The target is the SsrA-binding protein, a bacterial protein that works with transfer-messenger RNA to rescue stalled ribosomes. The chain modelled here may be one domain of it.

Target sequence: MRIADNKKAIFNYHIEERFEAGMVLEGWEVKSVREGKVQLTDGYVVIRGGELFIIGCQINPLGTASTHVRPDSVRTKKLLMHKDEIRRLVGKVEQKGFTLVPLNMHWKAGKVKCEIGLAKGKGEHDKRDTIKDREGKREVERAMKSRSR

The binder is an antibody Fv, with a heavy variable domain (HC) and a light variable domain (LC). Residues are numbered sequentially along each chain, not by an antibody scheme.

Starting binder sequence: VH: EVQLQESGPSLVKPSQTLSLTCSVTGDSITDDSWSWIRKFPGNKLEYMGYINFDGDTYYHPSLKSRISITRDTSKNQYYLQLNSVTTEDTATYYCASKRGDVWGAGTTVTVSS VL: DIVLTQSPATLSVTPGDSVSLSCRASQSVDLNLHWYQQKSHESPRLLIKYADIRESGIPSRFSGSGSGTDFTLSINSVETEDFGMYFCQQSHQNPYTFGGGTKLEIK

This is the structural model for those sequences.
Amino acid sequence: MRIADNKKAIFNYHIEERFEAGMVLEGWEVKSVREGKVQLTDGYVVIRGGELFIIGCQINPLGTASTHVRPDSVRTKKLLMHKDEIRRLVGKVEQKGFTLVPLNMHWKAGKVKCEIGLAKGKGEHDKRDTIKDREGKREVERAMKSRSR
Amino acid sequence: EVQLQESGPSLVKPSQTLSLTCSVTGDSITDDSWSWIRKFPGNKLEYMGYINFDGDTYYHPSLKSRISITRDTSKNQYYLQLNSVTTEDTATYYCASKRGDVWGAGTTVTVSS
Amino acid sequence: DIVLTQSPATLSVTPGDSVSLSCRASQSVDLNLHWYQQKSHESPRLLIKYADIRESGIPSRFSGSGSGTDFTLSINSVETEDFGMYFCQQSHQNPYTFGGGTKLEIK
Repeated sequence: MRIADNKKAIFNYHIEERFEAGMVLEGWEVKSVREGKVQLTDGYVVIRGGELFIIGCQINPLGTASTHVRPDSVRTKKLLMHKDEIRRLVGKVEQKGFTLVPLNMHWKAGKVKCEIGLAKGKGEHDKRDTIKDREGKREVERAMKSRSR
Repeated sequence: EVQLQESGPSLVKPSQTLSLTCSVTGDSITDDSWSWIRKFPGNKLEYMGYINFDGDTYYHPSLKSRISITRDTSKNQYYLQLNSVTTEDTATYYCASKRGDVWGAGTTVTVSS
Repeated sequence: DIVLTQSPATLSVTPGDSVSLSCRASQSVDLNLHWYQQKSHESPRLLIKYADIRESGIPSRFSGSGSGTDFTLSINSVETEDFGMYFCQQSHQNPYTFGGGTKLEIK
């Protein structure tokens, strides 16, 4: 079940490969995730000390609960992936021009997961082609509705 | 490409309310978080606050009693309102994405009698 | 509030020189430190995000390093278009704060 999408990732990057990781969340963060208080578009994934972290992933606390502490909605969060898979990912990221971006967050077997993309930035030409594809699809959908009348 | 453009008065009298508009093109304002930042004479920058993707706001504590950041999703605009201004509020005001990758050109606001 | 202290305040160099600009935080900001350039009569321009990630379109002569409290922006072989103000900014803890800036000027 989908929690949040990084709509900007597809617009801004060519996604070469996708990976799934667990997320280490605090209890208040899990509650916020259930309510969709998550923003991924500012996020990046980094590798530090052989481990994965997501930075810039915003999770807003719920309401004005009596515990006013820990308002750090953008704290660095650890991602969980097998060590062998991390080592393979390190090798790929060291190739020039690649970065790691979060693509989505979702529920799997009661746990919060993050899909990660090995990404390379798009040029302006590529972005224009993506926009044209979406506009063309909408035109076809409108034409089909008109014919059904 | 995303573009931001500030609009509003260049001169405001002390004790009045400063109101600025940021018009956003190339992005939906509900898909991102958006900030107001100002630069004082002397090159000092202050992060005034931001409005999140879900509409929640954060304000600098020193401004909290007089600042409001709101948005109008139908116009794809977000706004700064700063009440009870003084000459110390004279600055260049910028709208920007919270990520900091896109900025408006800035608008200089002078607070003077 | 987290205070960011930039040094030096002014750095006078000749085009072609390589330079390093320092930003020190009053407490750890982890990797949540960003670098901006602002030239006269222009808006700030994001150079480096999260300590060492170069923003798209930024020349490779710019690089960032550091974590925690000590951060460095490096410019390898300064070009004439690089002169201006440089600011660090933290997004670790509200309120977000800027450093006082370093002016990079021609000698």

No laboratory measurement enters this note; structures and binding effects alike are computational predictions, and whether any of these designs really binds is unknown.

The target site combines strands, loops and a little helix. Lys7, Lys8 and Lys37 give it positive charge, with Asp42 and Asp72 as acidic points. Between them lie polar residues (Gln39, Thr41, Gln58, Asn60) and a more apolar patch around Tyr44, Val46 and Ile55. In the starting model, HC Asp27 and HC Asp32 form salt bridges with target Lys8, HC Asp31 with Lys7, and HC Asp54 with Lys37. HC Phe53 packs across Lys37, Val38, Gln39 and Gln58. HC Arg99 pairs with Asp42, while LC Tyr50 and LC Ile53 cover Tyr44.

Each mutant below is compared with the baseline, the best design so far, which is at first the starting binder.

### Mutant 1: HC p.Asn52Gln with HC p.Arg99Tyr

HC Asn52, in CDR-H2, hydrogen-bonds to target Gln58. HC Arg99, in CDR-H3, hydrogen-bonds to Thr41 and both packs against and forms a salt bridge with Asp42. The substitutions lengthen the first side chain and replace the second's positive charge with an aromatic ring.

Predicted binding is far weaker, and the baseline stands. The model gives no reliable placement for the mutant, so new contacts cannot be read. Losing the positive charge opposite Asp42 may contribute, but the two substitutions are not separated.

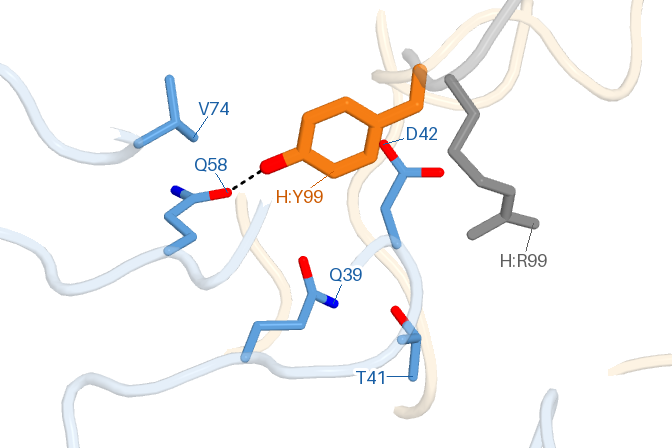
Close-up of HC p.Arg99Tyr, with the old side chain in gray, the new one in orange and target residues Gln39, Thr41, Asp42, Gln58 and Val74 in blue. Dashes in these pictures mark polar contacts in a single prediction; the text follows the consensus of the predictions, so the two can differ.

### Mutant 2: HC p.Phe53Tyr with HC p.Asp56Gly

Both positions are in CDR-H2. HC Phe53 packs on target Lys37, Val38, Gln39 and Gln58, whereas HC Asp56 makes only slight contact with Lys37. One substitution adds a hydroxyl to the ring; the other removes an acidic side chain.

This mutant is predicted to bind more weakly than the baseline, which is kept. Its pose is too uncertain to assign contacts. A polar hydroxyl in a packed position and the loss of an acid near Lys37 are both possible causes.

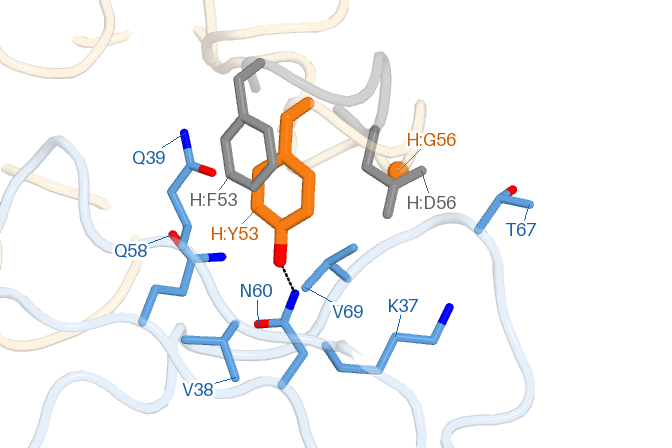
Close-up of HC p.Phe53Tyr and HC p.Asp56Gly near target residues Lys37, Val38, Gln39, Gln58 and Asn60.

### Mutant 3: HC p.Asp32Gln with HC p.Phe53Ile

HC Asp32, in CDR-H1, forms a salt bridge with target Lys8 but also sits near Asp42, a like charge. HC Phe53 makes the packing contacts described above. Here the acid becomes a neutral amide and the aromatic ring a branched aliphatic chain.

The pair scores below the baseline in the predictions, so neither substitution is carried forward. Again the interface is not resolved with confidence. The likely cost is a lost charge pair with Lys8, a smaller packing surface, or both.

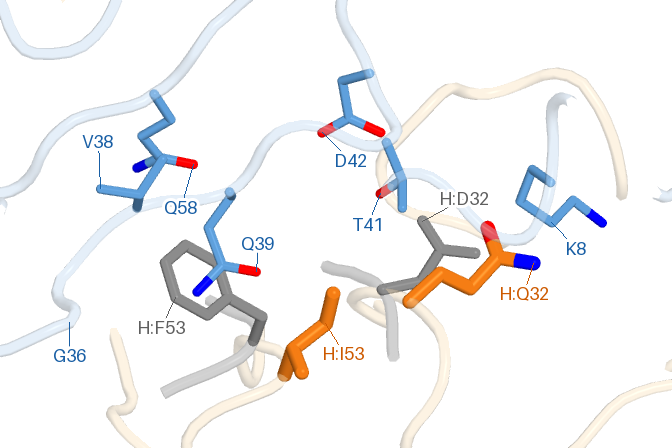
Close-up of HC p.Asp32Gln and HC p.Phe53Ile with target residues Lys8, Val38, Gln39, Asp42 and Gln58.

### Mutant 4: HC p.Asp56Tyr with HC p.Arg99Phe

HC Asp56 still has only its slight contact with target Lys37, and HC Arg99 its hydrogen bond to Thr41 and salt bridge with Asp42. Both substitutions introduce aromatic rings.

Predicted binding is about the same, and the baseline is retained. The pose shifts: HC Tyr56 packs on target Asn60 and Pro61, and HC Phe99 on Asp42, Gln58 and Val74. HC Asn52 loses its hydrogen bond to Gln58, while HC Ser33 gains one to the same residue. Added aromatic packing may offset the lost charge pair.

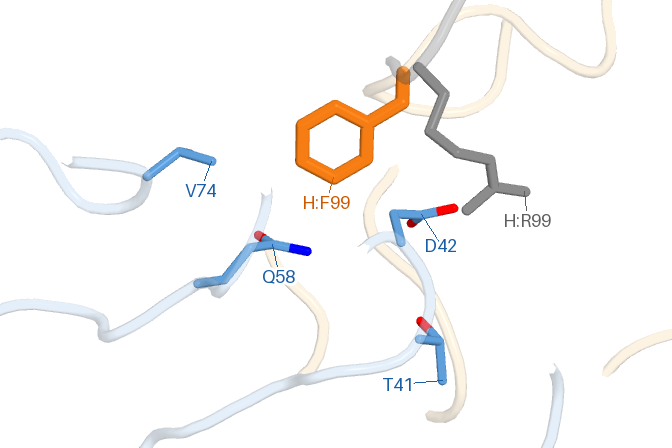
Close-up of HC p.Arg99Phe with target residues Thr41, Asp42, Gln58 and Val74.

### Mutant 5: HC p.Asp27Glu with LC p.Glu55Met

HC Asp27, in CDR-H1, forms a salt bridge with target Lys8. LC Glu55, in CDR-L2, has no steady contact with the target. The first substitution keeps the acid and adds length; the second exchanges an acid for a flexible, apolar side chain.

The pair is predicted to boost binding by a large margin and becomes the new baseline. HC Glu27 keeps the salt bridge with Lys8, and LC Met55 lightly touches Tyr44. The pose also shifts, so that HC Arg99 packs on Lys8 and Thr41 and loses its salt bridge with Asp42, which LC Lys49 now pairs with instead. HC Asp32 no longer lies close to Asp42. Relief of that repulsion may help, though the share of each substitution is unknown.

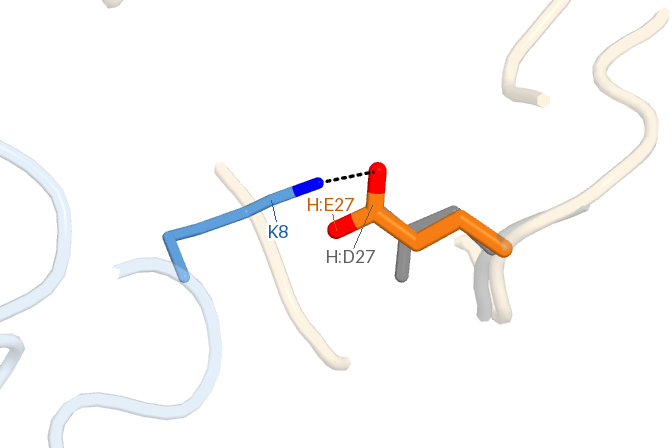
Close-up of HC p.Asp27Glu beside target Lys8, with the old binder laid onto the new pose.

### Mutant 6: HC p.Asp32Glu with LC p.Pro95Lys

In the new baseline, HC Asp32 has only marginal contact with target Lys8, Gln39 and Thr41. LC Pro95, in CDR-L3, has no steady contact. The substitutions extend the acid and place a positive charge on the light chain.

This mutant scores far above the baseline in the predictions, and both substitutions are carried forward. HC Glu32 packs on Lys8 and Thr41 and hydrogen-bonds to Thr41; LC Lys95 still lacks a steady contact. Elsewhere, HC Ser33 gains a hydrogen bond to Gln39, HC Arg99 one to the backbone of Thr41, and LC Ser56 one to Lys127. The longer acid probably reaches its neighbors better, while the contacts do not show what LC Lys95 contributes.

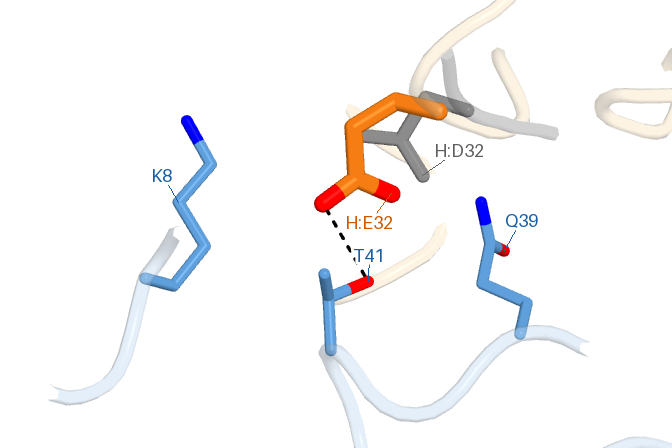
Close-up of HC p.Asp32Glu with target residues Lys8, Gln39 and Thr41.

### Mutant 7: HC p.Phe53Leu with HC p.Arg99Gln

HC Phe53 now packs on target Lys37, Val38, Gln39, Gln58 and Asn60. HC Arg99 packs on Lys8, Thr41 and Asp42 despite its like charge near Lys8. The substitutions remove an aromatic ring and a positive charge.

Predicted binding is weaker, leaving the baseline in place. HC Gln99 preserves the packing and the hydrogen bond to the backbone of Thr41, but HC Leu53 only grazes Gln39 and Thr41. The pose shifts, and HC Glu32 loses its contacts with Thr41. The smaller, non-aromatic side chain at position 53 is a plausible cause.

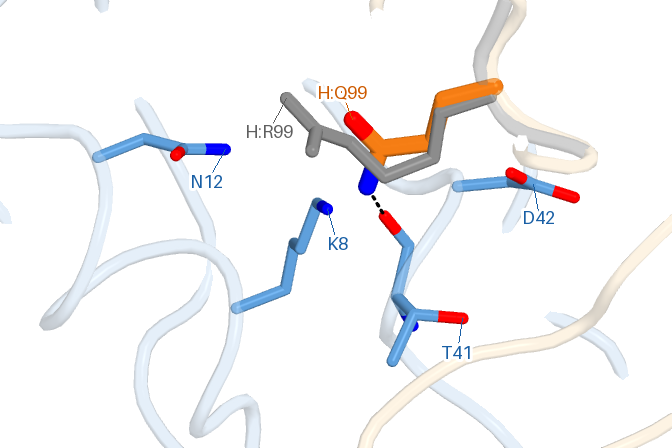
Close-up of HC p.Arg99Gln with target residues Lys8, Asn12, Thr41 and Asp42, the old binder being laid onto the new pose.

### Mutant 8: HC p.Arg99Thr with LC p.Tyr50Phe

HC Arg99 makes the contacts just described. LC Tyr50, in CDR-L2, hydrogen-bonds to target Asp42, including its backbone, and packs on Asp42, Tyr44 and Ile55. One substitution shortens a charged side chain; the other removes only a hydroxyl.

The predictions place this mutant level with the baseline, which is unchanged. HC Thr99 hydrogen-bonds to Lys8 and packs on Asp42. LC Phe50 loses the hydrogen bonds but keeps the packing and adds Gly56. HC Asp101 gains a salt bridge with Lys8 as HC Glu27 loses its own. Retained aromatic packing and a replacement charge pair may balance the losses.

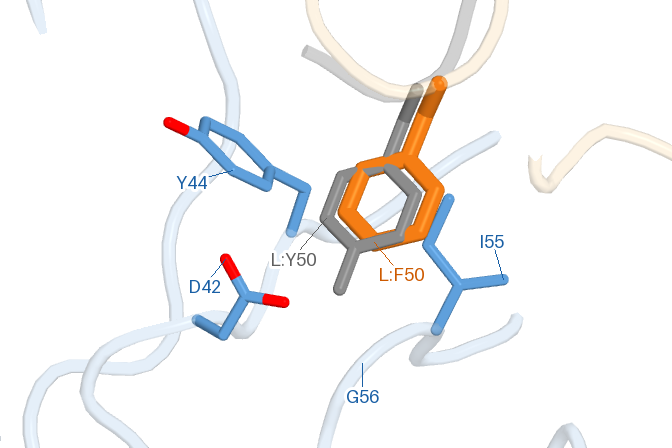
Close-up of LC p.Tyr50Phe with target residues Asp42, Tyr44, Ile55 and Gly56.

### Mutant 9: HC p.Ser33Tyr with LC p.Lys95Tyr

HC Ser33, in CDR-H1, hydrogen-bonds to target Gln39, while LC Lys95 has no steady contact. Both positions receive a large aromatic side chain.

The mutant is predicted to bind far more weakly, and the baseline remains. HC Tyr33 packs on Gln39 and Gln58, but the pose shifts. HC Asn52 and HC Phe53 lose contacts with Gln58, and HC Asp54 loses its packing on Lys37. The bulk at position 33 may displace neighboring CDR-H2 contacts; LC Tyr95 still touches nothing steadily.

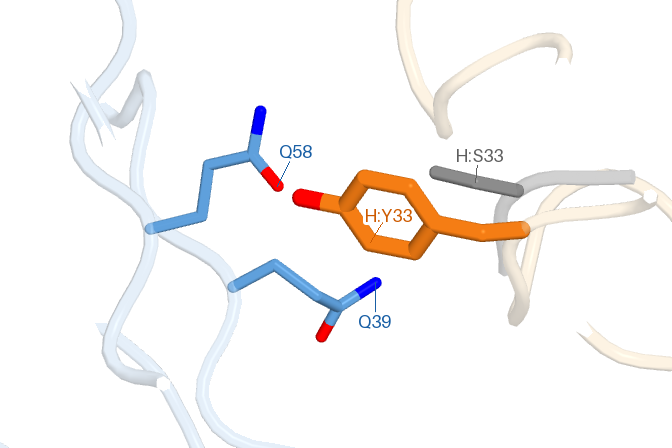
Close-up of HC p.Ser33Tyr with target residues Gln39 and Gln58.

### Mutant 10: HC p.Phe53Tyr with LC p.Met55Glu

HC Phe53 retains its broad packing in the baseline, and LC Met55 lightly touches target Tyr44. The first substitution adds a hydroxyl, and the second restores the starting acid.

Together they are predicted to diminish binding greatly, so the baseline is kept. HC Tyr53 hydrogen-bonds to the backbone of Val38 but packs only on Val38 and Gln39. LC Glu55 still grazes Tyr44. With the shifted pose, HC Glu32 loses its packing on Lys8 and Thr41. The new hydrogen bond apparently does not repay the lost packing, although LC Glu55 may share the blame.

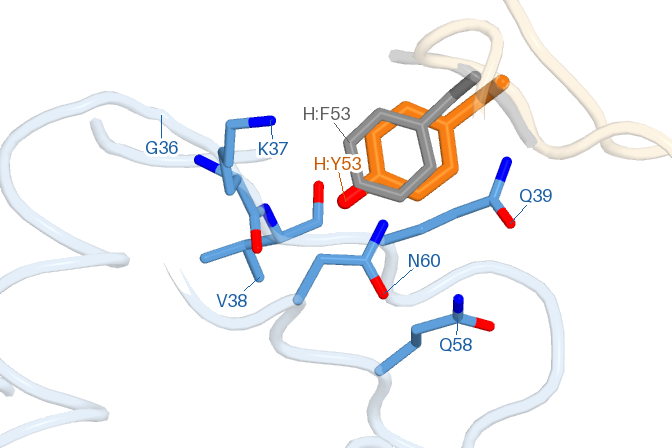
Close-up of HC p.Phe53Tyr with target residues Lys37, Val38, Gln39, Gln58 and Asn60.

### Mutant 11: LC p.Ser56Arg with LC p.Ser91Tyr

LC Ser56, in CDR-L2, hydrogen-bonds to target Lys127. LC Ser91, in CDR-L3, has slight contact with Val74. Both small side chains become large ones.

Predicted binding falls below that of the baseline, which stays. LC Arg56 hydrogen-bonds to the backbone of Asn12 and packs on Asn12, Tyr13 and Lys122, while LC Tyr91 packs on Val74. These contacts come with losses at HC Phe53 and LC Asn94. Placing arginine beside a target lysine may be unfavorable.

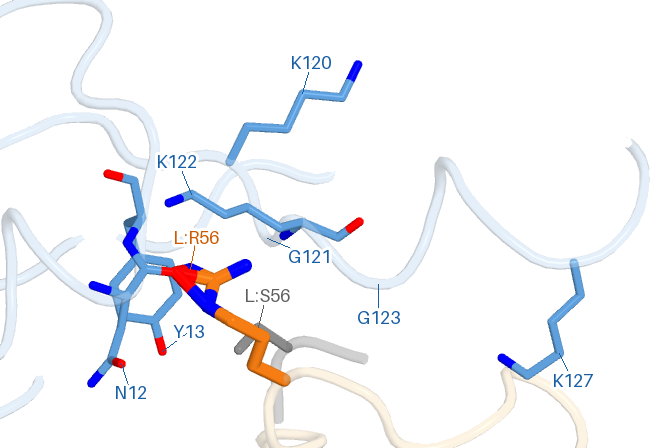
Close-up of LC p.Ser56Arg with target residues Asn12, Tyr13, Lys122 and Lys127.

### Mutant 12: HC p.Phe53Leu with LC p.Gln93Leu

HC Phe53 again starts with its five-residue packing surface. LC Gln93, in CDR-L3, packs on target Asp72. Both positions become leucine.

The mutant is predicted to bind more weakly than the baseline, and neither substitution is adopted. HC Leu53 packs only on Gln39, while LC Leu93 still packs on Asp72. The pose shifts, and contacts from HC Asp31, HC Asn52 and HC Asp54 are lost. Reduced packing at position 53 probably matters, as may an apolar side chain facing an acid.

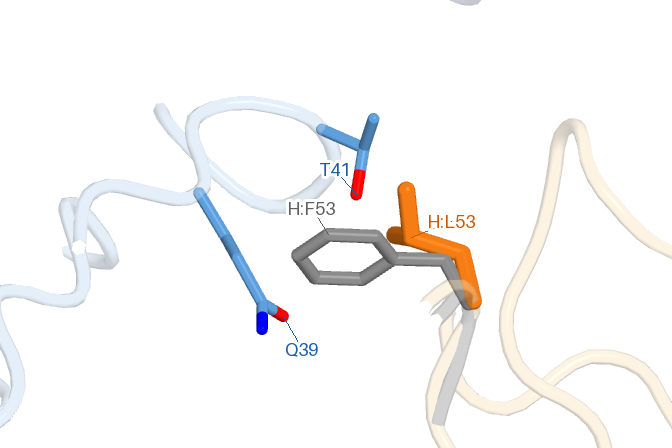
Close-up of HC p.Phe53Leu with target residues Gln39 and Thr41, the old binder being laid onto the new pose.

### Mutant 13: HC p.Glu32Ser with LC p.Tyr50Trp

HC Glu32 packs on target Lys8 and Thr41 and hydrogen-bonds to Thr41. LC Tyr50 bonds to Asp42 and packs around it. The substitutions remove an acid and enlarge an aromatic side chain.

Predicted binding is far weaker; the baseline does not change. HC Ser32 barely reaches Gln39. LC Trp50 keeps the hydrogen bond to the backbone of Asp42 and the earlier packing, adding Gly56. Loss of the long acid near Lys8 is the likelier problem, though the pairing leaves this unproven.

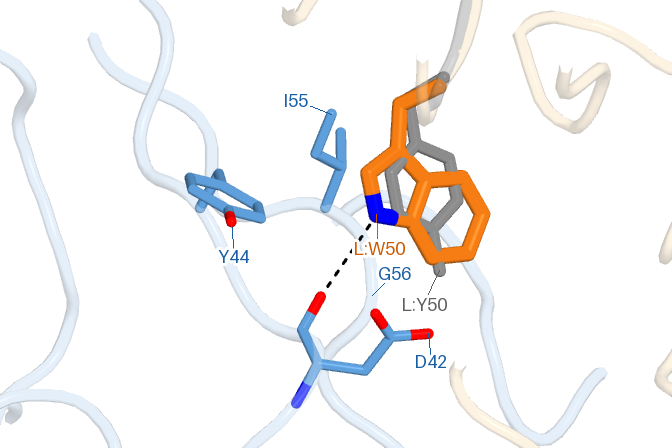
Close-up of LC p.Tyr50Trp with target residues Asp42, Tyr44, Ile55 and Gly56, the old binder being laid onto the new pose.

### Mutant 14: HC p.Lys98Tyr with LC p.Leu31Glu

HC Lys98, in CDR-H3, hydrogen-bonds to target Gln58. LC Leu31, in CDR-L1, lightly touches Val46 and Arg48. A positive charge gives way to an aromatic ring, and an apolar side chain to an acid.

This pair scores below the baseline in the predictions and is not carried forward. LC Glu31 gains a salt bridge with Arg48 and packs on Ile55, but HC Tyr98 makes only faint contacts. The pose shifts, costing HC Glu32 its packing on Lys8 and Thr41. One new charge pair seems insufficient to offset these losses.

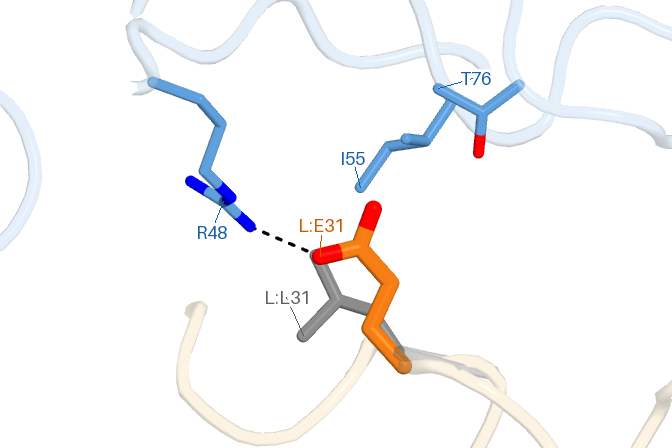
Close-up of LC p.Leu31Glu with target residues Arg48, Ile55 and Thr76, the old binder being laid onto the new pose.

### Mutant 15: HC p.Thr30Ser with HC p.Ser33Gln

HC Thr30, in CDR-H1, has no steady contact, and HC Ser33 hydrogen-bonds to target Gln39. The first substitution is a slight trimming; the second adds a longer polar side chain.

No clear change in binding is predicted, and the baseline is retained. HC Gln33 hydrogen-bonds to Gln58 instead of Gln39, while HC Ser30 remains without steady contact. HC Asp54 loses its packing on Lys37, and LC Ser56 its bond to Lys127. The exchange of one polar contact for another may explain the near balance.

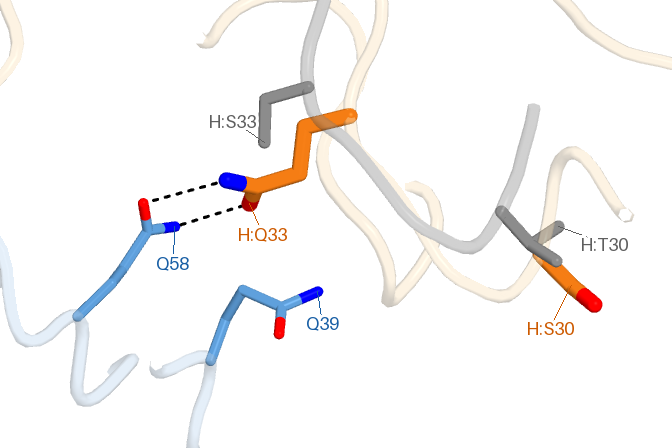
Close-up of HC p.Thr30Ser and HC p.Ser33Gln with target residues Gln39 and Gln58.

### Mutant 16: LC p.Ser91Tyr with LC p.Gln93Lys

LC Ser91 lightly touches target Val74, and LC Gln93 packs on Asp72. The substitutions add an aromatic ring and a positive charge to CDR-L3.

Predicted binding is weaker than for the baseline, which is left as it was. LC Tyr91 hydrogen-bonds to Asp42, and LC Lys93 still packs on Asp72, without a recorded salt bridge. HC Phe53, LC Ser56 and LC Asn94 each lose a contact. Bulk at position 91 may disturb this region, but the contacts do not settle the cause.

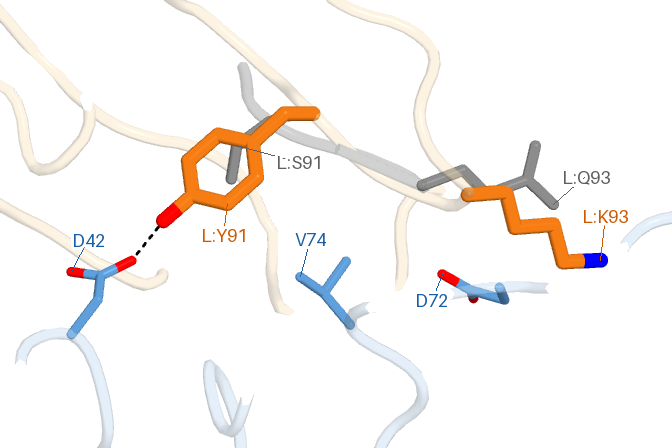
Close-up of LC p.Ser91Tyr and LC p.Gln93Lys with target residues Asp42, Asp72 and Val74.

### Final design

The best design overall is mutant 6, which carries HC p.Asp27Glu, HC p.Asp32Glu, LC p.Glu55Met and LC p.Pro95Lys. Its predicted binding is far stronger than that of the starting binder.

Final binder sequence: VH: EVQLQESGPSLVKPSQTLSLTCSVTGESITDESWSWIRKFPGNKLEYMGYINFDGDTYYHPSLKSRISITRDTSKNQYYLQLNSVTTEDTATYYCASKRGDVWGAGTTVTVSS VL: DIVLTQSPATLSVTPGDSVSLSCRASQSVDLNLHWYQQKSHESPRLLIKYADIRMSGIPSRFSGSGSGTDFTLSINSVETEDFGMYFCQQSHQNKYTFGGGTKLEIK

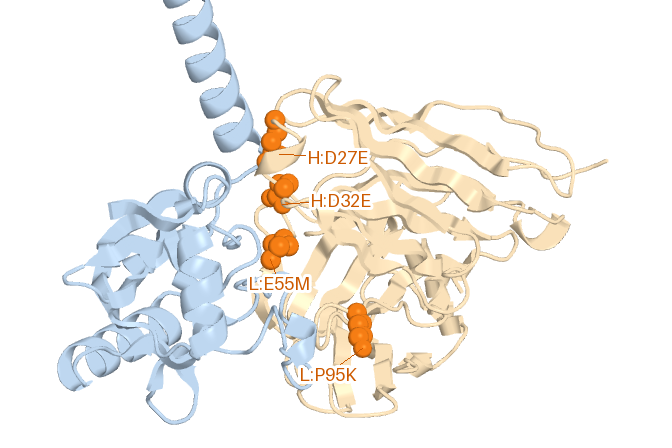
The whole final complex, with the target in pale blue, the binder in pale orange and the side chains that differ from the start as orange spheres.

### What this target wants from a binder

The predictions favor an acidic CDR-H1 facing the target's lysines. Glutamate at HC 27 and HC 32 appears in the large gains, whereas glutamine or serine at HC 32 accompanies losses. HC Asp31 and HC Asp54, never varied, supply further charge pairs with Lys7 and Lys37.

At HC 53, phenylalanine is the side chain to keep. Tyrosine, leucine and isoleucine all occur in weaker mutants, though always beside another substitution. HC 33 appears to suit a modest polar side chain: serine and glutamine are predicted to be similar, while tyrosine accompanies a large loss. HC 99 is more tolerant, since phenylalanine and threonine each occur in mutants level with the baseline.

On the light chain, an aromatic side chain at LC 50 covers Asp42, Tyr44 and Ile55, and the hydroxyl of tyrosine seems dispensable. Methionine at LC 55 is favored over glutamate, with the caveat that its partners changed too. Small serines at LC 56 and LC 91 look preferable to bulky replacements. The benefit of lysine at LC 95 remains unexplained.

The broader lesson is to avoid judging a substitution by its new contact alone. Several mutants gain a hydrogen bond or salt bridge yet are predicted to bind more weakly, often as contacts elsewhere disappear. Because every mutant pairs two substitutions, these preferences are best tested singly.